The target is a type II toxin-antitoxin system toxin of the RelE/ParE family, from Acetobacter. The sequence used here may be one domain of it.

Target sequence: MSNQPILEPPYTFKIKKDVLKTLRKLDTPIRERFLSKLMERCYSPYVPSAALRGKLAGYYKIKVGGLRLIYTVVDQKMLLLVVLIDKRENDDVYS

The site combines an exposed strand with neighbouring helices, where hydrophobic side chains lie among charged ones. An 82-residue minibinder meets it with four strands. All structures and binding outcomes described here are computed predictions, and none comes from an experiment.

Starting binder: QEEKEEEREYVVELIDKNGEPQTFIIAEFTRSDKKKKRKRKAMLFIESSDGYYYIRPFRNLEELIEYLRKNYPLLSLKFKLQ

Computed backbone of the complex, before any changes:
Amino acid sequence: MSNQPILEPPYTFKIKKDVLKTLRKLDTPIRERFLSKLMERCYSPYVPSAALRGKLAGYYKIKVGGLRLIYTVVDQKMLLLVVLIDKRENDDVYS
Amino acid sequence: QEEKEEEREYVVELIDKNGEPQTFIIAEFTRSDKKKKRKRKAMLFIESSDGYYYIRPFRNLEELIEYLRKNYPLLSLKFKLQ
């Protein structure tokens, strides 16, 4: 029997209202890239290189076009909650 | 929007499989490229009870409407421009 990959991700995502408002105002290519990266994370949401530290431990980032999008994972619901989008500042919060 | 991207919002009320009305928000984004071709992308927003939104992107509004018709066959369609 051939092994067909499962094309649907095990996780889904939801976006906080104020993050959605910001995403709607982005140029379509930027917004599509954020959504594409979110979909990729729905296959494997725990990405060590994207993990935040300190006060944001347990959160992960996605970076596009000078912006970053921050999510956390609710394993019990197989769910990514997208809680924040802000500028990738030159004054990195984690320095 | 500086890049000549326009957004139109539609509010759609559909009847789900249980006979319950469900309100959806549709955003259509229109952008002109260098060759004067208009690109129209559509997104479906579904509010859950916790104030978060499920999002589903579509290549255009027609595909989004077909998705809704296919998945919500007991339809009551009502569009509102907001």

At the outset, the binder's fourth strand pairs with the target's strand at I15. Its third strand covers target L20 and L35, and glutamates on its first strand face target R24 and R31.

Does the F45V+Y52F variant retain, exceed or fall short of the starting design's binding? It is predicted to fall far short. Binder F45, on the third strand, rests against target L20 and R24, while Y52, on the fourth, touches target K14, I15, K16 and L81. With one ring and one hydroxyl removed, the binder cannot be placed reliably, and either change could be responsible.

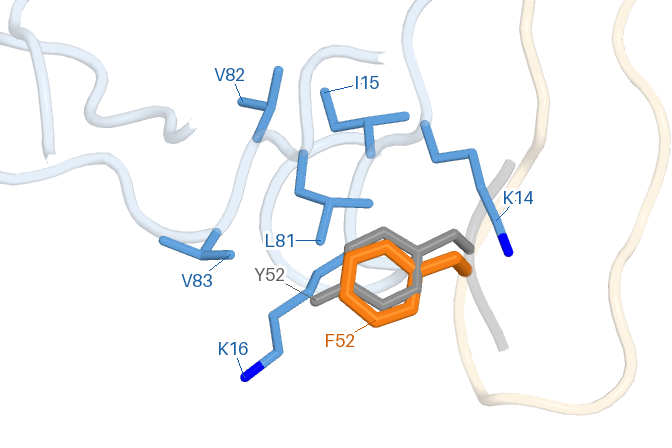
Y52F is shown beside target K14, I15, K16 and L81, with the old side chain gray, the new one orange and target residues blue. These views use one predicted model apiece and draw its polar contacts as dashes; the text follows the consensus of the predictions, so the two can differ.

If we introduce Y52F alone, should we expect the binder to improve? No, expect no meaningful change. Phenylalanine keeps the tyrosine's contacts and adds target V83, and binder G51 gains a backbone hydrogen bond with target K17. The hydroxyl seems dispensable, which points to F45V as the likely cause of the previous loss. The starting design remains the best design so far.

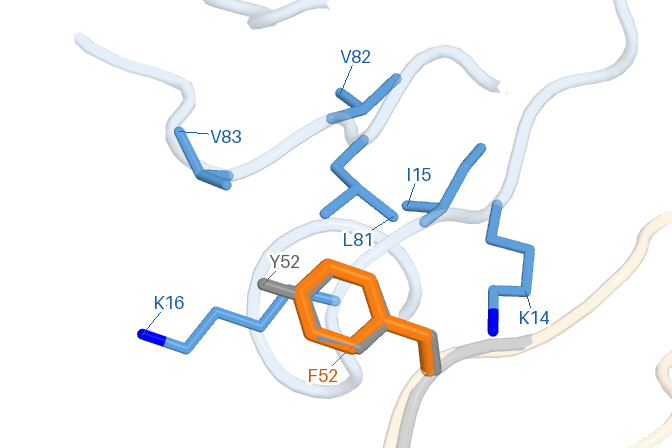
Y52F is shown among target K14, I15, K16, L81 and V83.

Is predicted binding lower or higher after Y53R+Y54V? Much lower. On the fourth strand, Y53 lies against target K17 and L20 and bonds through its backbone to I15, while Y54 leans on target K14. The variant has no dependable placement, perhaps because flat rings cover the carbon stems of those lysines better than the replacements do.

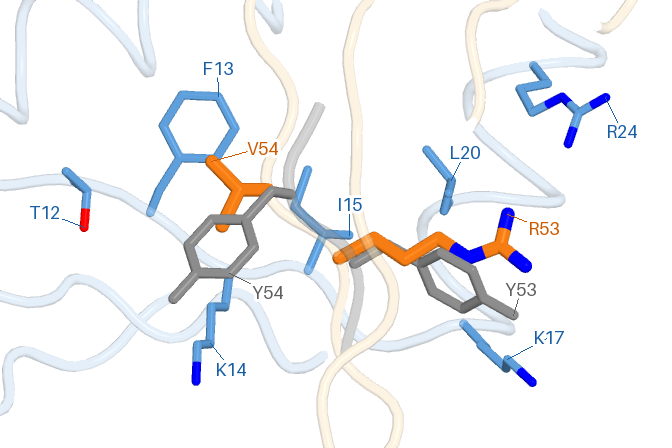
Y53R+Y54V is shown with target K14, I15, K17 and L20.

Does S48A+Y54A make a better or a worse binder? A far worse one, by prediction. Both original residues engage target K14: S48, on the third strand, through a hydrogen bond, and Y54 through packing. Alanine offers neither a hydroxyl nor a ring. No convincing complex emerges, and the cost of each change cannot be separated.

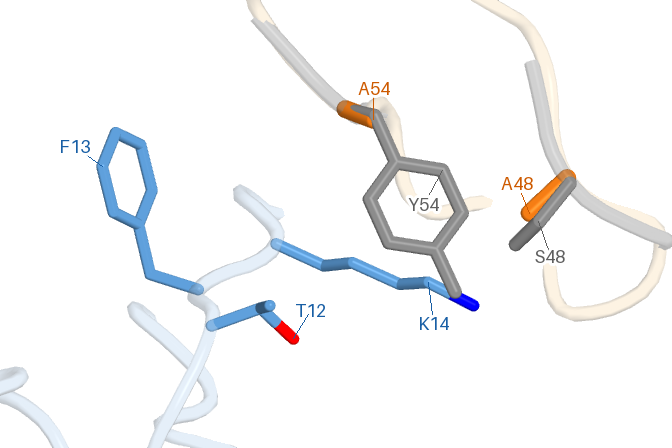
S48A+Y54A is shown near target T12, F13 and K14.

Does E5D+Y52F match, exceed or fall short of the best design so far? Its predicted binding falls short. E5, on the binder's first strand, hydrogen-bonds to target T28 and forms a salt bridge with target R31. The variant's position is uncertain, but since Y52F alone is neutral, suspicion falls on aspartate, which keeps the charge with less reach.

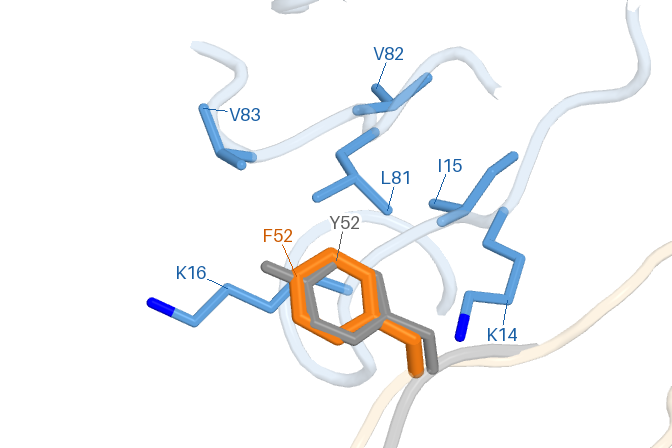
The Y52F change is shown against target K14, I15, K16 and L81.

Should we expect an improvement from E5T? No, expect a large decline. Threonine is short and uncharged, so it cannot reproduce the salt bridge to target R31, and the modelled binder finds no clear seat.

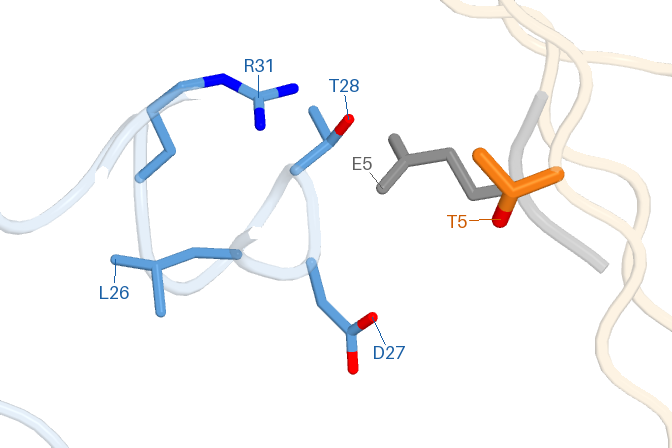
E5T, laid onto the earlier design's pose, is shown near target D27, T28 and R31.

Is modelled binding lower or higher after E5K? Far lower, with no trustworthy placement. Lysine might suit nearby target D27, but it also brings a positive charge toward target R31. Together, the changes at position 5 suggest that this pose relies on both the length and the charge of glutamate.

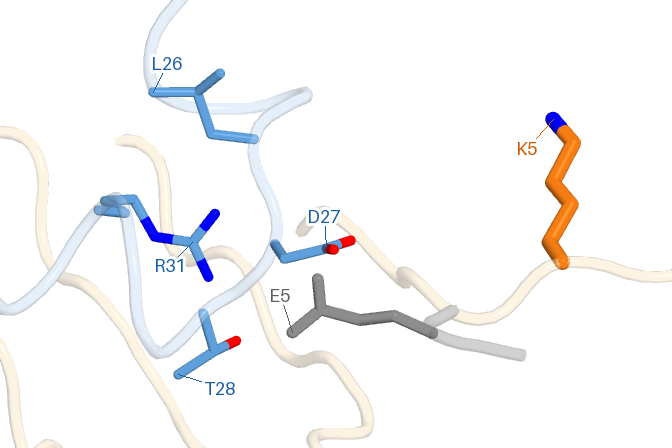
E5K, laid onto the earlier design's pose, is shown near target D27, T28 and R31.

Would you judge E9Y to give a better or a worse binder? The prediction is a much worse one. First-strand E9 forms a salt bridge with target R24, and the variant has no well-defined bound position. A bulky neutral ring appears to be a poor substitute for that charge pair.

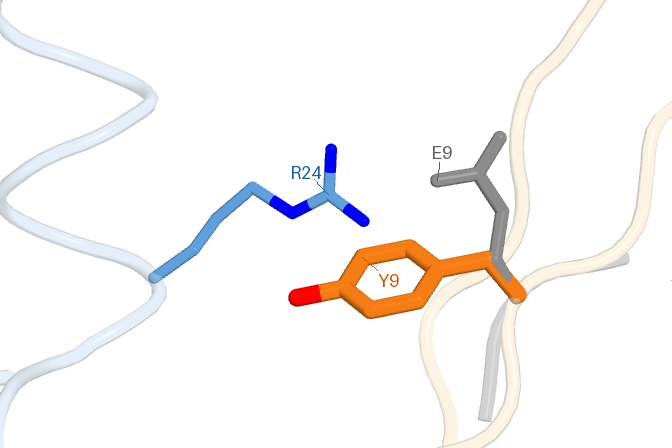
E9Y, laid onto the earlier design's pose, is shown beside target R24.

Does E7D+R31Q retain, exceed or fall short of the starting design's binding? It falls well short in the prediction. Binder E7, on the first strand, also pairs with target R24, and binder R31, on the second, touches target P29. Shortening the acid or losing the arginine could matter, but no reliable complex is available to distinguish them.

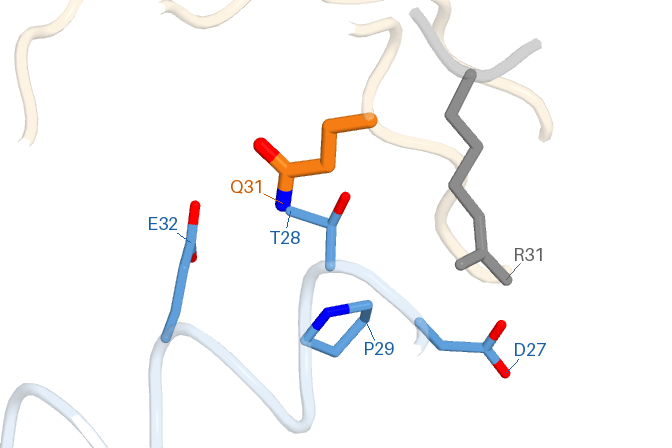
Binder R31Q is shown near target D27, T28, P29 and E32.

If we introduce Y53P, should the binder improve? No, expect a steep decline. Proline removes the aromatic ring that covers target K17 and L20, and it lacks the backbone NH used in strand pairing. It probably disrupts the pairing at target I15, although the variant cannot be placed well enough to show this.

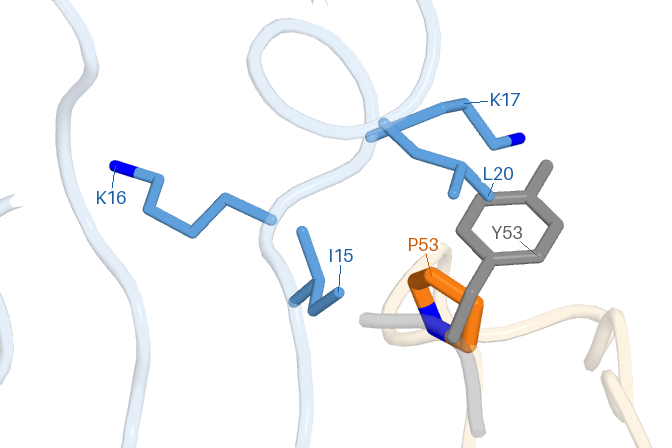
Y53P is shown with target I15, K16, K17 and L20.

Is predicted binding lower or higher after K41F+E63R? Higher. On the third strand, K41 gives up a salt bridge with target E32, and F41 settles against target L35, S36 and M39. In the binder's helix, E63 has no steady partner, whereas R63 reaches target E8. Covering hydrophobic helix surface and approaching an acid with a positive charge could both help.

The pose also shifts: binder F29 gains target L35, binder E7 moves near target E32, and binder E5 loses its hydrogen bonds to target T28. Both changes are carried forward.

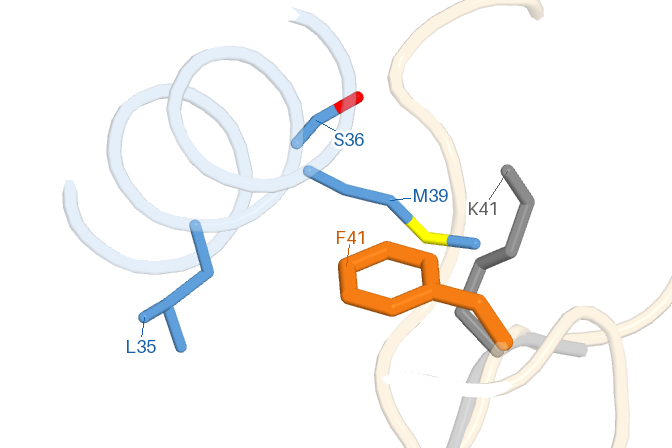
K41F is shown with target L35, S36 and M39, with the old binder laid onto the new pose.

Does E7M+Y54F turn this design into a better or a worse binder? A worse one is predicted. Methionine removes the like-charge encounter between binder E7 and target E32, but only grazes target R31, E32 and L35. F54 still touches target T12, K14 and L79 but lacks the tyrosine's hydrogen bond to T12. Binder T30 and R56 lose contacts too, so the losses may outweigh any relief from repulsion.

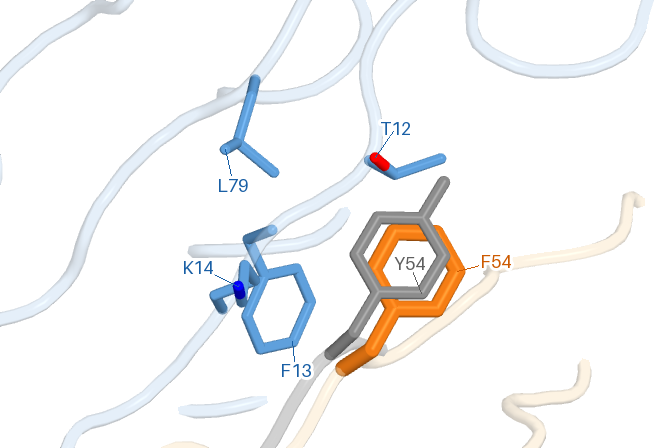
Y54F is shown beside target T12, K14 and L79.

Does D50M+R56N match, exceed or fall short of the best design so far? Its computed binding falls short. Loop residue D50 forms a salt bridge with target K14, while M50 finds no lasting partner. On the fourth strand, N56 touches target T12 just as arginine does. The missing salt bridge is a plausible cause, though binder E47 also loses its packing against target K17.

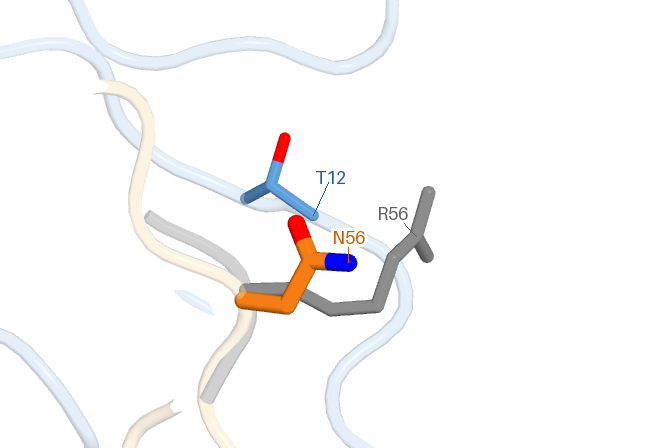
R56N is shown next to target T12.

Should we expect E5H to improve the binder? No, expect about the same binding. In the shifted pose, E5 only brushes target E32, and histidine makes no steady contact. A position that was sensitive earlier now seems to have little to lose. The best design so far stays as it is.

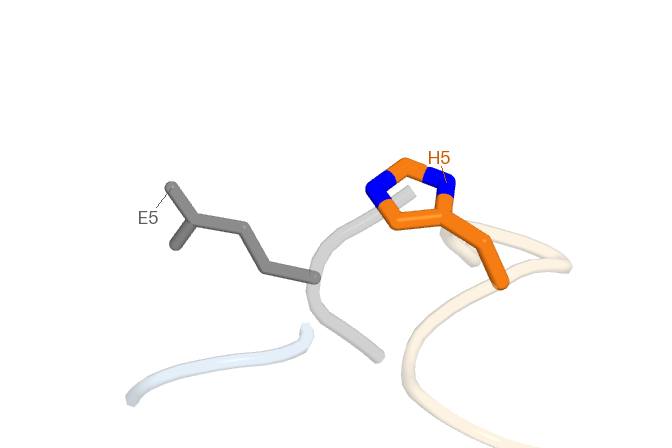
E5H is shown with the old binder laid onto the new pose and no target residue close enough to draw.

Is expected binding lower or higher after E47M+F58V? Much lower. Third-strand E47 forms a salt bridge with target K17, and fourth-strand F58 lies against target E8. The variant sacrifices a charge and a broad ring, and either loss might explain why it has no settled placement.

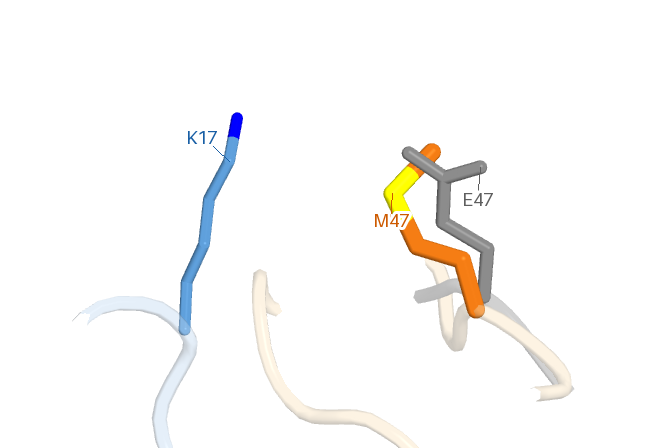
E47M is shown beside target K17.

Does E47Q+P57Y give a better or a worse binder? A far worse one is predicted, with no credible bound arrangement. Glutamine cannot keep the salt bridge to target K17. P57, on the fourth strand, nestles among target P9, T12, M39 and C42, where tyrosine may be too large. Neither change is tested alone.

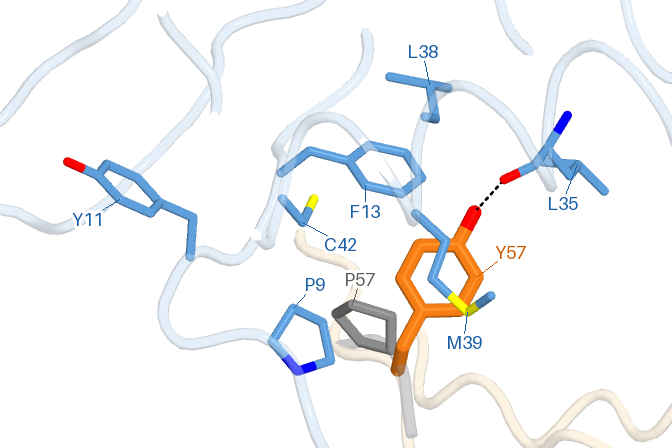
P57Y is shown among target P9, F13, M39 and C42.

Does Y53F+F58L retain, exceed or fall short of the binding of the best design so far? It is predicted to fall short. F53 keeps the backbone bond to target I15 and the contacts with K17 and L20, and L58 still touches target E8. The contacts do not explain this decline.

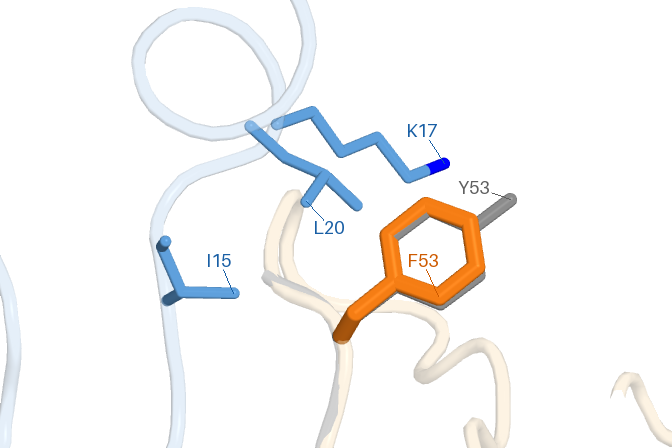
Y53F is shown with target I15, K17 and L20.

If we introduce I55G, should we expect the binder to improve? Yes, improvement is expected. Fourth-strand I55 touches target F13 and I15, and glycine keeps only the backbone hydrogen bond to F13. However, binder F45 now reaches both target residues, and binder P57 gains F13. Removing a side chain may let its neighbours fit more closely, even though binder Y54 loses its hold on target T12 and binder E7 no longer presses against target E32. I55G is carried forward.

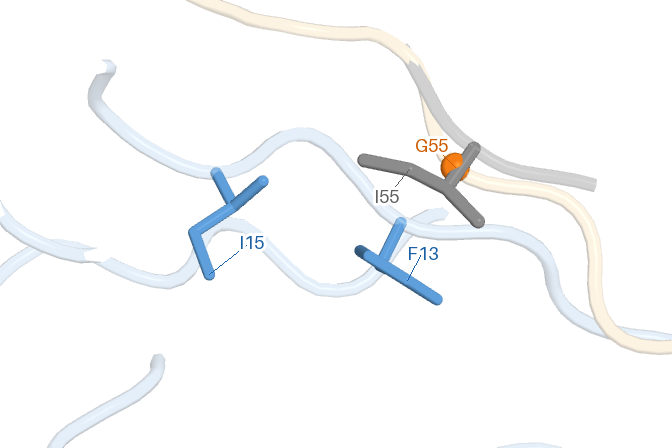
I55G is shown against target F13 and I15.

Is predicted binding lower or higher after E5H+K39F? Higher. E5 has no steady partner at this stage, whereas H5 touches target P29 and hydrogen-bonds to target E32. New salt bridges join binder E3 to target R33 and binder R31 to target E32, while binder T30 loses its backbone bond to E32. Position 39, on the third strand, has no stable target contact before or after. E5H alone was neutral before I55G, so the gain could reflect the new background, an indirect effect of F39, or both. Both changes are kept.

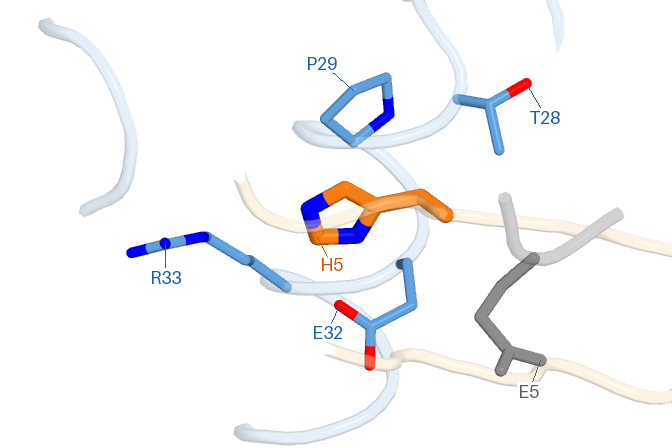
E5H is shown near target T28, P29, E32 and R33.

The best design overall carries E5H+K39F+K41F+I55G+E63R. It is predicted to bind far better than the starting design, and its interface is modelled with confidence.

Final binder: QEEKHEEREYVVELIDKNGEPQTFIIAEFTRSDKKKKRFRFAMLFIESSDGYYYGRPFRNLERLIEYLRKNYPLLSLKFKLQ

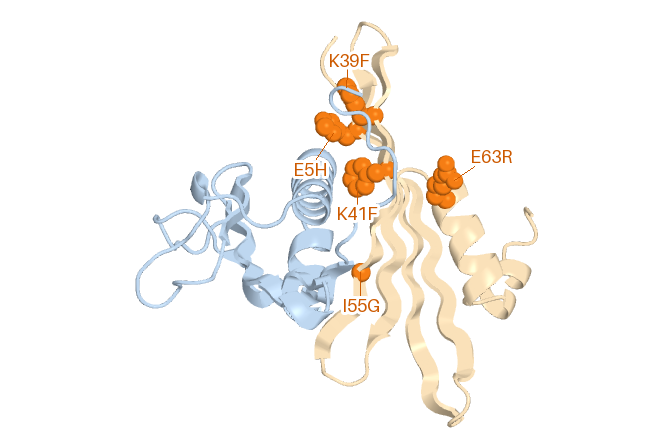
The whole final complex is shown with the target pale blue, the binder pale orange and the side chains that differ from the start as orange spheres.

For this target, the predictions favor a binder strand that pairs through G51, Y53 and G55 with the backbone of target K17, I15 and F13. They favor aromatic side chains along it: either tyrosine or phenylalanine at 52, and tyrosines at 53 and 54, though the evidence for those two comes mostly from paired changes. Binder F29, F41, M43, F45 and P57 supply hydrophobic cover for target F13, I15, L20, L35 and M39, with glycine at 55 apparently leaving room for a closer fit.

Around this core, the predictions favor complementary charges. Binder E7, E9, E47 and D50 meet target R31, R24, K17 and K14 respectively, while binder R59 and R63 meet target E8. They disfavor proline at 53, tyrosine at 9, and variants that shrink the central rings, enlarge P57 or remove the acids facing the target's lysines. What suits position 5 depends on the pose: glutamate when it faces target R31, with histidine accommodated once it lies near target P29 and E32.